An arginine on a loop near the C-terminus stood out at the binding site of the target, a DUF1203 domain-containing protein, placing a positive charge beside a patch of hydrophobic side chains. A three-helix minibinder of 66 residues was modelled against this site. All structures and binding outcomes described here were computed, and none was measured experimentally.

Target sequence: MTSFRLSGLDPAPFAPLFALSDDALAQQHILRMRADSHPGYPCRVSLEDAFEGDVLLLLPFEHLPEASPYRSSGPIFVRQDAPRRVLAPGEVPPYVTRRTISLRVYDDAHQMIAADVVDGPSVGDALRHAFVDPHAAYIHLHNAKRGCFSCRADRIA

Starting binder: GDDDDDDDLTEEEREEVEEALEDIAEHLDDEMIRQIRSQVRRMLAHPELLSPEQRAWLRRMLAALQ

Computed backbone of the complex, before any changes:
């Protein structure tokens, strides 16, 4: 039975950024902020919207760095001290289900071979369907309206 | 002064800032943009707590996220 796993980003590249001054962050086009509400500040490391009082960075991130026509980057939120989230097989968290999701299916050559826009609660079924294709190597989830990167899905047995 | 800002950037630096701001405006949804605007307005309400570089960055961001 085909299933999937959603994973947050590795926090290691982001950890040193939190130690920078606000001036150094501004020079890199990064903004430090504190969440003033929940939800609304989705952390790409923990796959959880930050809670009021949490410190975050808004920063540019190259979510698809590979040499392909789909090489791309965009802004993400990352919460300070966020633990990396690796979800259980088939689990889809509120971070995803509360949003409309653009699914982008890539093959081993990093070419986009399929795409769809689905309501968050339907993401699990859509991922299982997409991973039936043996050429689907990984799937990126983006927030559908403006398209910022959300997280990565991988097939699991 | 507290308002020394935009004229200190080279043309290349202005282009980099404009690209970063356009990227934010184009890729975040309206809810996230509203929240960023709110945070930036709060920071700018106390400009004496900000460096000139922070003030310049935040003012450009606020203008771009209108």
């Amino acid at each position: 039975m085909t299933s999937f796993r959603l994973s947050g980003l590795d926090p290691a590249p982001f950890a040193p950024l939190f130690a920078l001054s606000d001036d150094a962050l501004a020079q890199q086009h990064i903004l430090r902020m504190r969440a003033d509400s929940h939800p609304g500040y989705p952390c790409r490391v923990s796959l959880e919207d930050a809670f009021e009082g949490d410190v975050l960075l808004l920063l540019p991130f190259e979510h698809l760095p590979e040499a392909s026509p789909y090489r791309s980057s965009g802004p993400i939120f990352v919460r300070q001290d966020a633990p990396r989230r690796v979800l259980a097989p088939g689990e889809v968290p509120p971070y995803v289900t509360r949003r409309t999701i653009s699914l982008r299916v890539y093959d081993d050559a990093h070419q986009m071979i399929a795409a769809d826009v689905v309501d968050g609660p339907s993401v699990g079924d859509a991922l299982r369907h997409a991973f039936v294709d043996p050429h689907a190597a990984y799937i990126h989830l983006h927030n559908a309206k403006r398209g910022c990167f959300s997280c990565r899905a991988d097939r699991i047995a | 002064g507290d308002d020394d800002d935009d004229d200190d950037l080279t043309e290349e630096e202005r282009e980099e800032v404009e690209e970063a701001l356009e990227d934010i405006a184009e890729h975040l949804d309206d809810e996230m943009i509203r929240q960023i605007r709110s945070q930036v307005r709060r920071m700018l309400a106390h400009p004496e707590l900000l460096s000139p570089e922070q003030r310049a960055w935040l003012r450009r961001m606020l203008a771009a996220l209108q």

The binder's second helix lay across target Met33, Leu58 and Phe77 and formed a salt bridge with the arginine, Arg146. Its first and third helices reached target His29. Each mutant was made from the best design so far and compared with it.

## Mutant 1: I24K/L28W

Binder Ile24 touched target Leu58, while binder Leu28 lay against target Leu58, Pro75 and Cys148. I24K/L28W presumably made the binder inferior to the best design so far. No reliable pose emerged, and either a charge or a bulky ring may have suited this hydrophobic patch poorly.

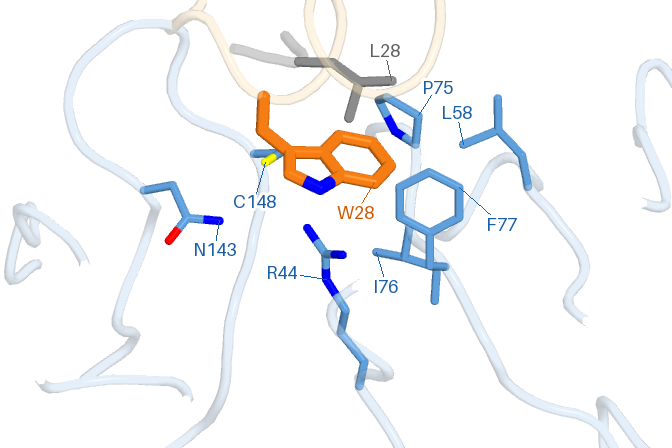
L28W overlaid on the earlier pose near target Leu58, Pro75 and Cys148, with the old side chain gray, the new one orange and target residues blue. Only one of the repeated predictions is pictured each time, with dashes for its possible hydrogen bonds; the text goes by what most predictions agree on, which may be fewer bonds.

## Mutant 2: D30E/Q39R

Binder Asp30 paired with target Arg146, and binder Gln39 hydrogen-bonded to target Tyr41 and the Arg34 backbone. Against the same baseline, D30E/Q39R lowered predicted affinity. The complex was uncertain, but both side chains grew longer and may have overshot their partners.

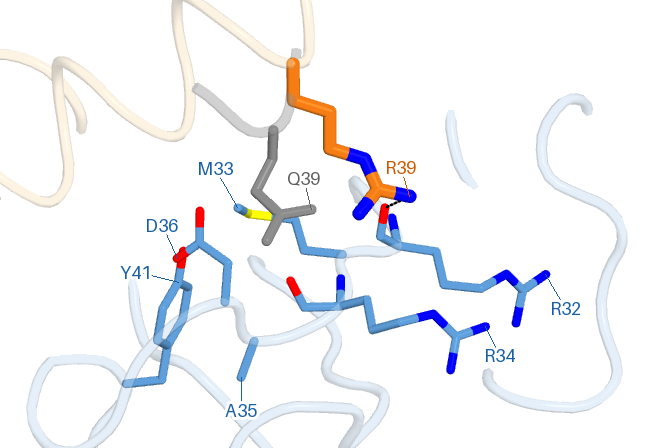
Q39R near target Met33, Arg34 and Tyr41.

## Mutant 3: I24V/I36F

Binder Ile24 and Ile36 shared target Leu58, with Ile36 also touching target Met33 and Phe77. I24V/I36F was expected to lower affinity. The binder could not be placed with confidence. Both changes preserved hydrophobicity, so shape may have been the difficulty.

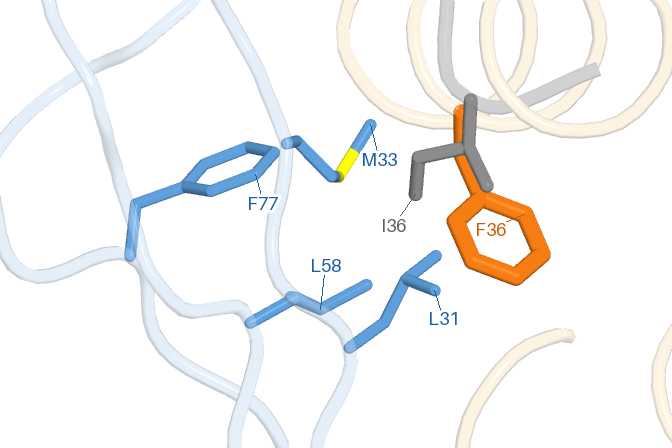
I36F among target Met33, Leu58 and Phe77.

## Mutant 4: E26Q/D29Y

Binder Glu26 and Asp29 only grazed target Arg146. Introducing E26Q/D29Y brought a decline in predicted binding and no dependable structure. Removing acids near the arginine may have weakened an attraction that needs no close contact.

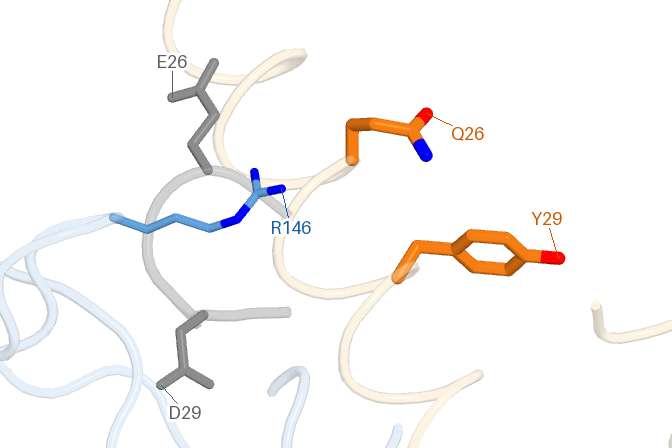
E26Q/D29Y overlaid on the earlier pose beside target Arg146.

## Mutant 5: A20P/E53V

Binder Ala20 rested on target His29, and binder Glu53 hydrogen-bonded to target Gln27. A20P/E53V presumably left the binder on par with the best design so far, and was not kept. Its pose was uncertain. Proline usually strains a helix, so opposing effects may have cancelled.

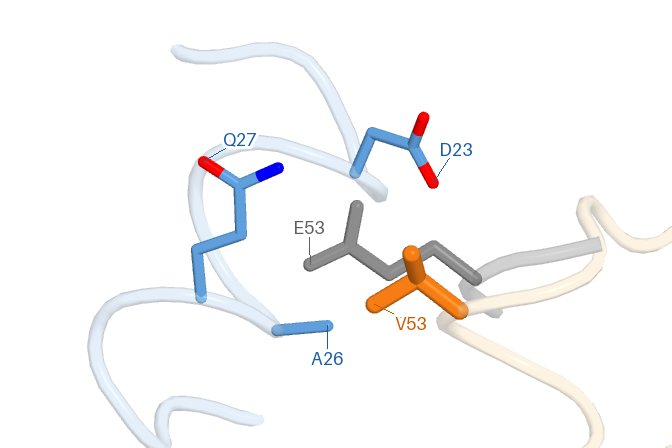
E53V near target Asp23, Ala26 and Gln27.

## Mutant 6: Q35E

Binder Gln35 hydrogen-bonded to target Ser37 and lay against target Gly40 and Tyr41. Relative to the starting design, still the best, Q35E lowered predicted affinity. No trustworthy pose resulted. Glutamate nearly matches glutamine in shape, which points to its charge, perhaps unwelcome near target Asp36.

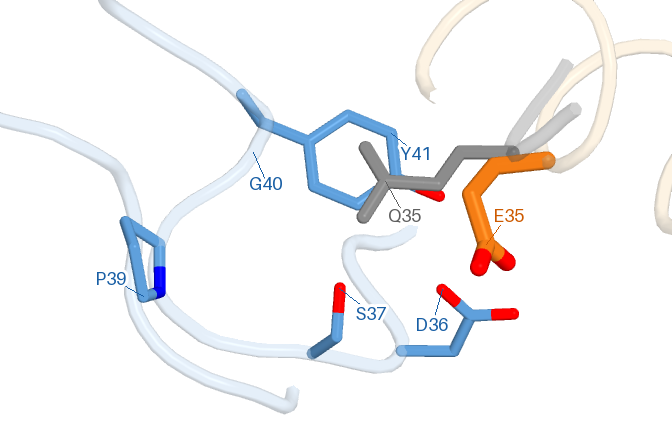
Q35E beside target Asp36, Ser37, Gly40 and Tyr41.

## Mutant 7: D30N/R42Y

Binder Asp30 and Arg42 formed salt bridges with target Arg146 and Asp36, respectively. D30N/R42Y was expected to reduce affinity. The placement was unreliable, but neutral replacements could sustain neither bridge, a plausible cost.

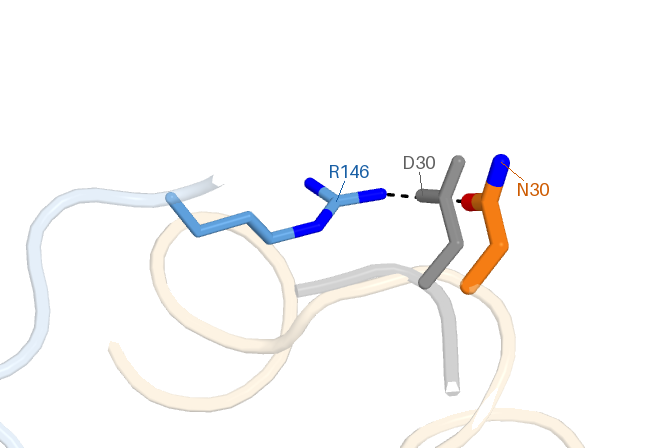
D30N beside target Arg146.

## Mutant 8: H27F/R42V

Binder His27 touched target Pro75 and made a backbone hydrogen bond with target Cys148, while binder Arg42 paired with target Asp36. With H27F/R42V, predicted binding declined and the pose was unresolved. Loss of Arg42 was again a suspect, although it was never changed alone.

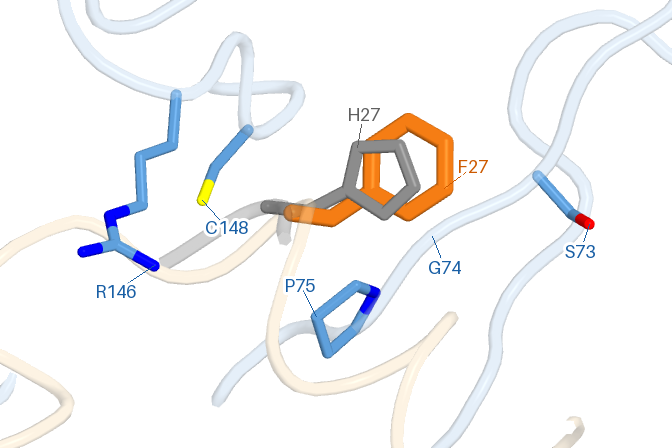
H27F near target Pro75, Arg146 and Cys148.

## Mutant 9: L28H

From the loop after the first helix, binder Leu28 contacted target Leu58, Pro75 and Cys148, and its backbone hydrogen-bonded to target Arg146. L28H presumably made an inferior binder. No convincing complex was obtained. A rigid, polar ring probably fitted this nonpolar surface less well than an aliphatic chain.

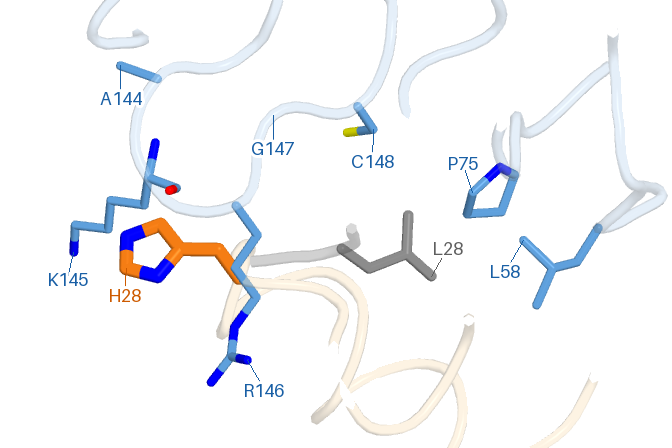
L28H overlaid on the earlier pose near target Leu58, Pro75 and Cys148.

## Mutant 10: D29K/I33L

Binder Asp29 brushed target Arg146, and binder Ile33 packed against it. Compared with the best design so far, D29K/I33L lowered predicted affinity. The binding mode was uncertain. Charge reversal near the arginine was the more drastic change, but its effect was not isolated.

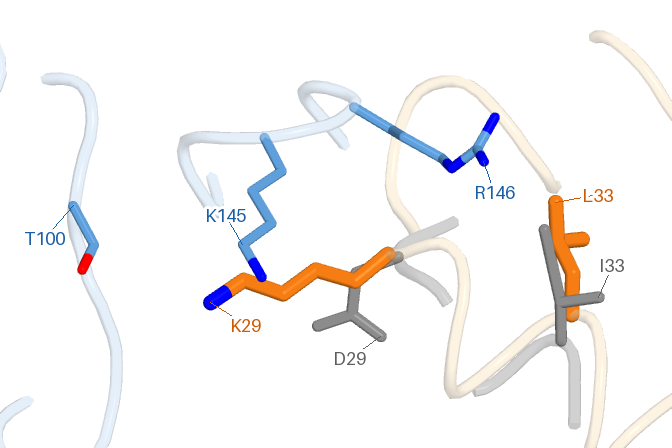
D29K/I33L overlaid on the earlier pose near target Lys145 and Arg146.

## Mutant 11: D29L/E53K

Binder Asp29 lay at the fringe of target Arg146, and binder Glu53 bonded to target Gln27. D29L/E53K was expected to weaken binding, and it gave no credible pose. Aromatic, basic and aliphatic replacements of Asp29 had all accompanied losses, suggesting a role for the aspartate, though each came with another change.

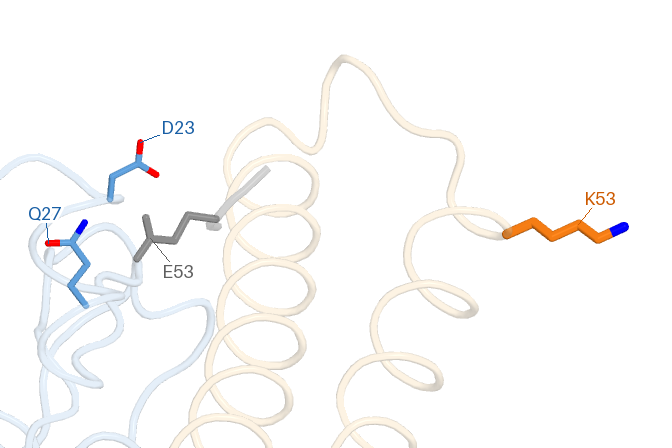
E53K near target Asp23 and Gln27.

## Mutant 12: E26Q/Q35T

Binder Glu26 skimmed target Arg146, while binder Gln35 engaged target Ser37, Gly40 and Tyr41. Introducing E26Q/Q35T produced no appreciable shift in predicted binding, and the starting design was retained. Thr35 kept the packing and hydrogen-bonded to the target Gly40 backbone in place of Ser37, apparently an even exchange. Binder Glu31 also reached Gly40. Gln26 still grazed the arginine, and its apparent tolerance cast suspicion on D29Y in mutant 4.

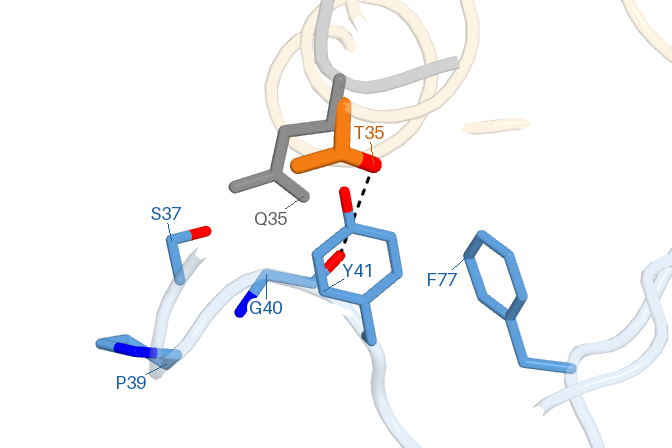
Q35T beside target Ser37, Gly40 and Tyr41.

## Mutant 13: D23M/W57L

Binder Asp23 lightly touched target Ser73, Gly74 and Pro75, and binder Trp57 covered target Ala26 and His29. D23M/W57L presumably made the binder inferior to the best design so far. The pose was doubtful, but leucine probably could not replace the broad face of the indole.

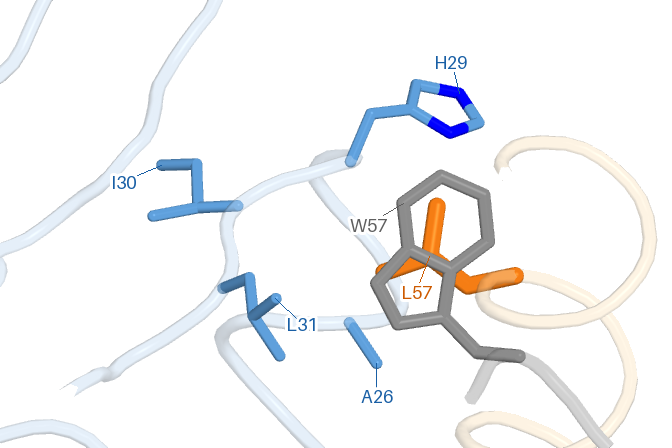
W57L near target Ala26, His29 and Leu31.

## Mutant 14: Q35I/W57Q

Binder Gln35 met target Ser37, Gly40 and Tyr41, and binder Trp57 met target Ala26 and His29. From the same baseline, Q35I/W57Q lowered predicted affinity. No firm placement was found. Losing the tryptophan could have sufficed, so little could be concluded about Ile35.

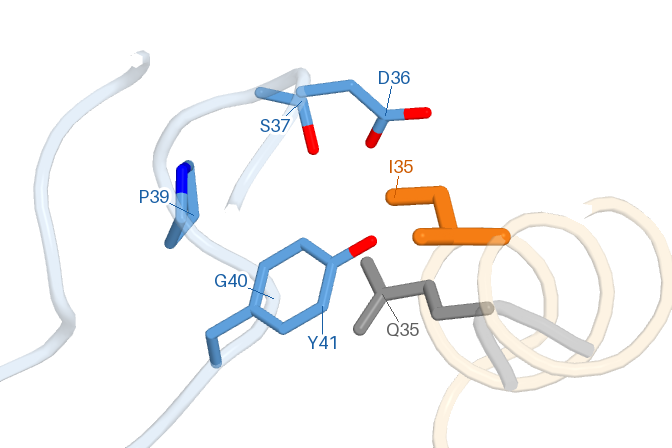
Q35I beside target Ser37, Gly40 and Tyr41.

## Mutant 15: L28M/S38R

Binder Leu28 sat on target Leu58, Pro75 and Cys148, whereas binder Ser38 had no lasting contact. L28M/S38R was expected to raise affinity and became the best design so far. Met28 exchanged Leu58 for target Phe77, and binder Ile24 also left Leu58. Arg38 formed a salt bridge with target Asp36 and a hydrogen bond with target Tyr41. Flexible methionine may have fitted where rings had not, and arginine recruited an idle position, but their contributions were inseparable.

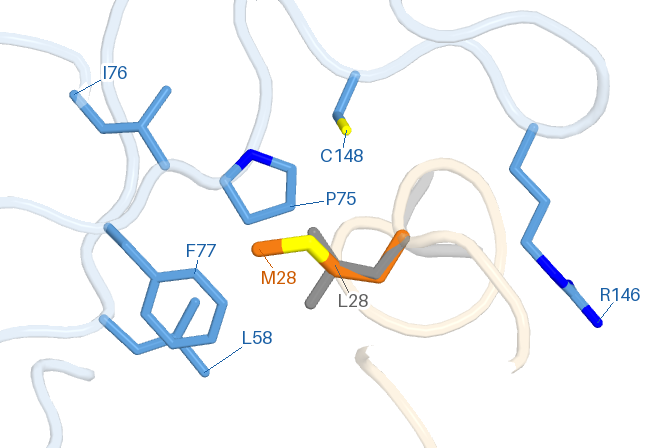
L28M among target Leu58, Pro75, Phe77 and Cys148.

## Mutant 16: I33R/Q35V

Binder Ile33 leaned on target Arg146, and binder Gln35 bonded to target Ser37. Introducing I33R/Q35V gave a large improvement in predicted binding, and both changes were carried forward. Val35 packed against target Tyr41 and Phe77, and binder Met32 gained target Leu58 and Ile76. Binder His27 lost target Pro75, and binder Met28 lost its backbone bond to Arg146. A small nonpolar residue may have seated the second helix more closely, although valine was not tested alone. Arg33 still touched Arg146, placing like charges together, so its contacts did not explain the gain.

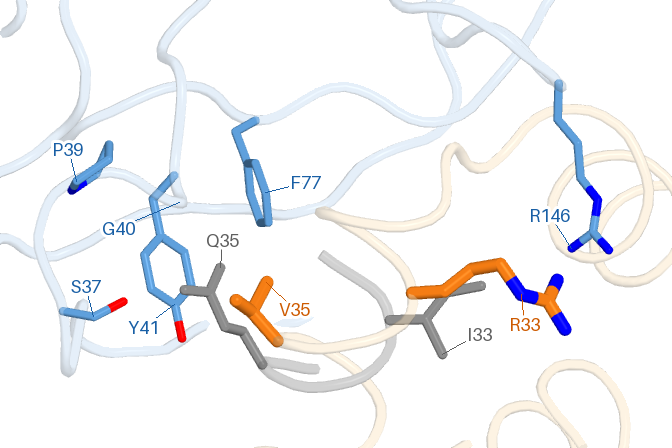
I33R/Q35V near target Tyr41, Phe77 and Arg146.

## Mutant 17: E53V

Binder Glu53 now touched target Asp23 and Gln27, its charge close to that of the aspartate. E53V presumably made the binder superior to the best design so far, and it was kept. Val53 retained the Asp23 contact, probably with the benefit of removing repulsion. Binder Leu21 and Ile24 gained target His29, and Ile24 also target Pro75, while binder Leu58 and Met61 left target Leu31. In mutant 5, the proline or the different background may have masked this benefit.

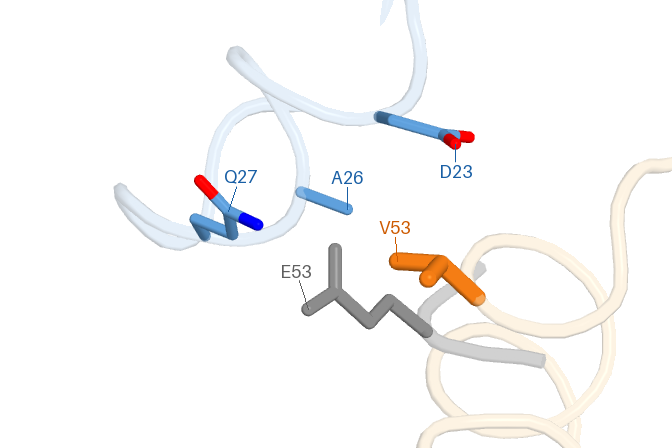
E53V beside target Asp23, Ala26 and Gln27.

## Mutant 18: M43T

Binder Met43 packed against target Leu31 and Met33. With the new best design as baseline, M43T sharply lowered predicted affinity and was discarded. Thr43 made no stable contact, probably being too short and polar for this strand surface. Binder Leu58 returned to target Leu31, but binder Val17, Leu21 and Ile24 all lost target His29, suggesting that Met43 helped position the whole bundle.

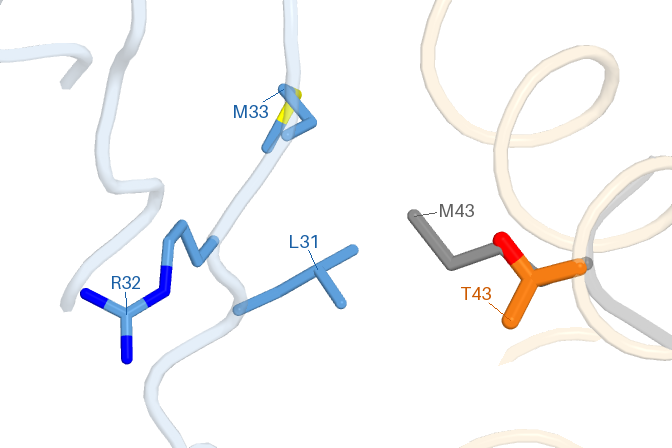
M43T near target Leu31, Arg32 and Met33.

## Mutant 19: I24M/Q54E

Binder Ile24 contacted target His29, Pro60 and Pro75, and binder Gln54 hydrogen-bonded to target Asp22. I24M/Q54E was expected to lower affinity and was not retained. Met24 traded His29 for target Leu58, and binder Val17 and Leu21 also lost His29. Glu54 replaced the hydrogen bond with like-charge proximity to Asp22. Either effect could have outweighed gains elsewhere, such as a backbone bond between binder His27 and target Cys148.

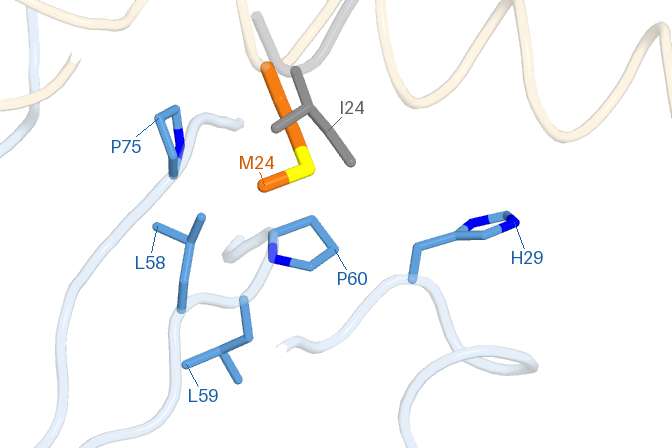
I24M among target His29, Leu58, Pro60 and Pro75.

## The resulting design

The best design overall was mutant 17, carrying L28M/I33R/Q35V/S38R/E53V. Its predicted binding was far better than that of the starting design, and its interface was modelled with confidence.

Final binder: GDDDDDDDLTEEEREEVEEALEDIAEHMDDEMRRVIRRQVRRMLAHPELLSPVQRAWLRRMLAALQ

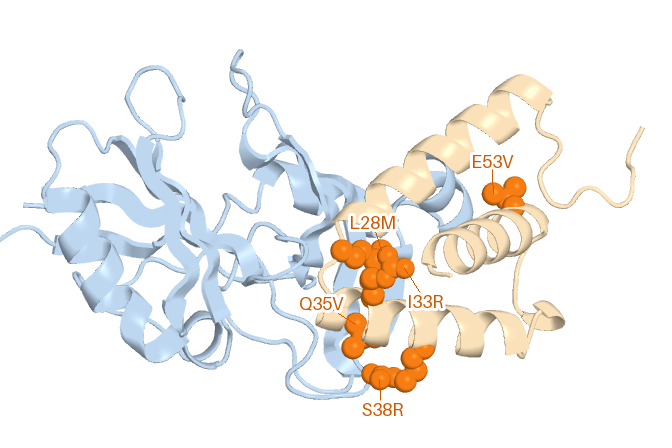
The final complex, with the target pale blue, the binder pale orange and side chains that differ from the start as orange spheres.

The predictions favored a hydrophobic centre on the binder's second helix, with Met32, Val35 and Ile36 around target Phe77 and the long side chain of Met43 on target Leu31 and Met33. They also favored binder Ile24 and Trp57 against target His29, and a flexible nonpolar residue at binder position 28. Around this centre, the preferred binder had Gln39 bonding to target Arg34 and Tyr41, Arg38 and Arg42 facing target Asp36, and aspartates at positions 29 and 30 near the basic loop, where Asp30 finally paired with target Lys145. Uncharged residues at binder positions 53 and 54 suited target Asp23 and Asp22.

The clearest things to avoid, from single changes, were a short polar residue at binder position 43, an acid at 35 or 53, and histidine at 28. The other preferences rested on paired changes or modelled contacts alone and were less certain.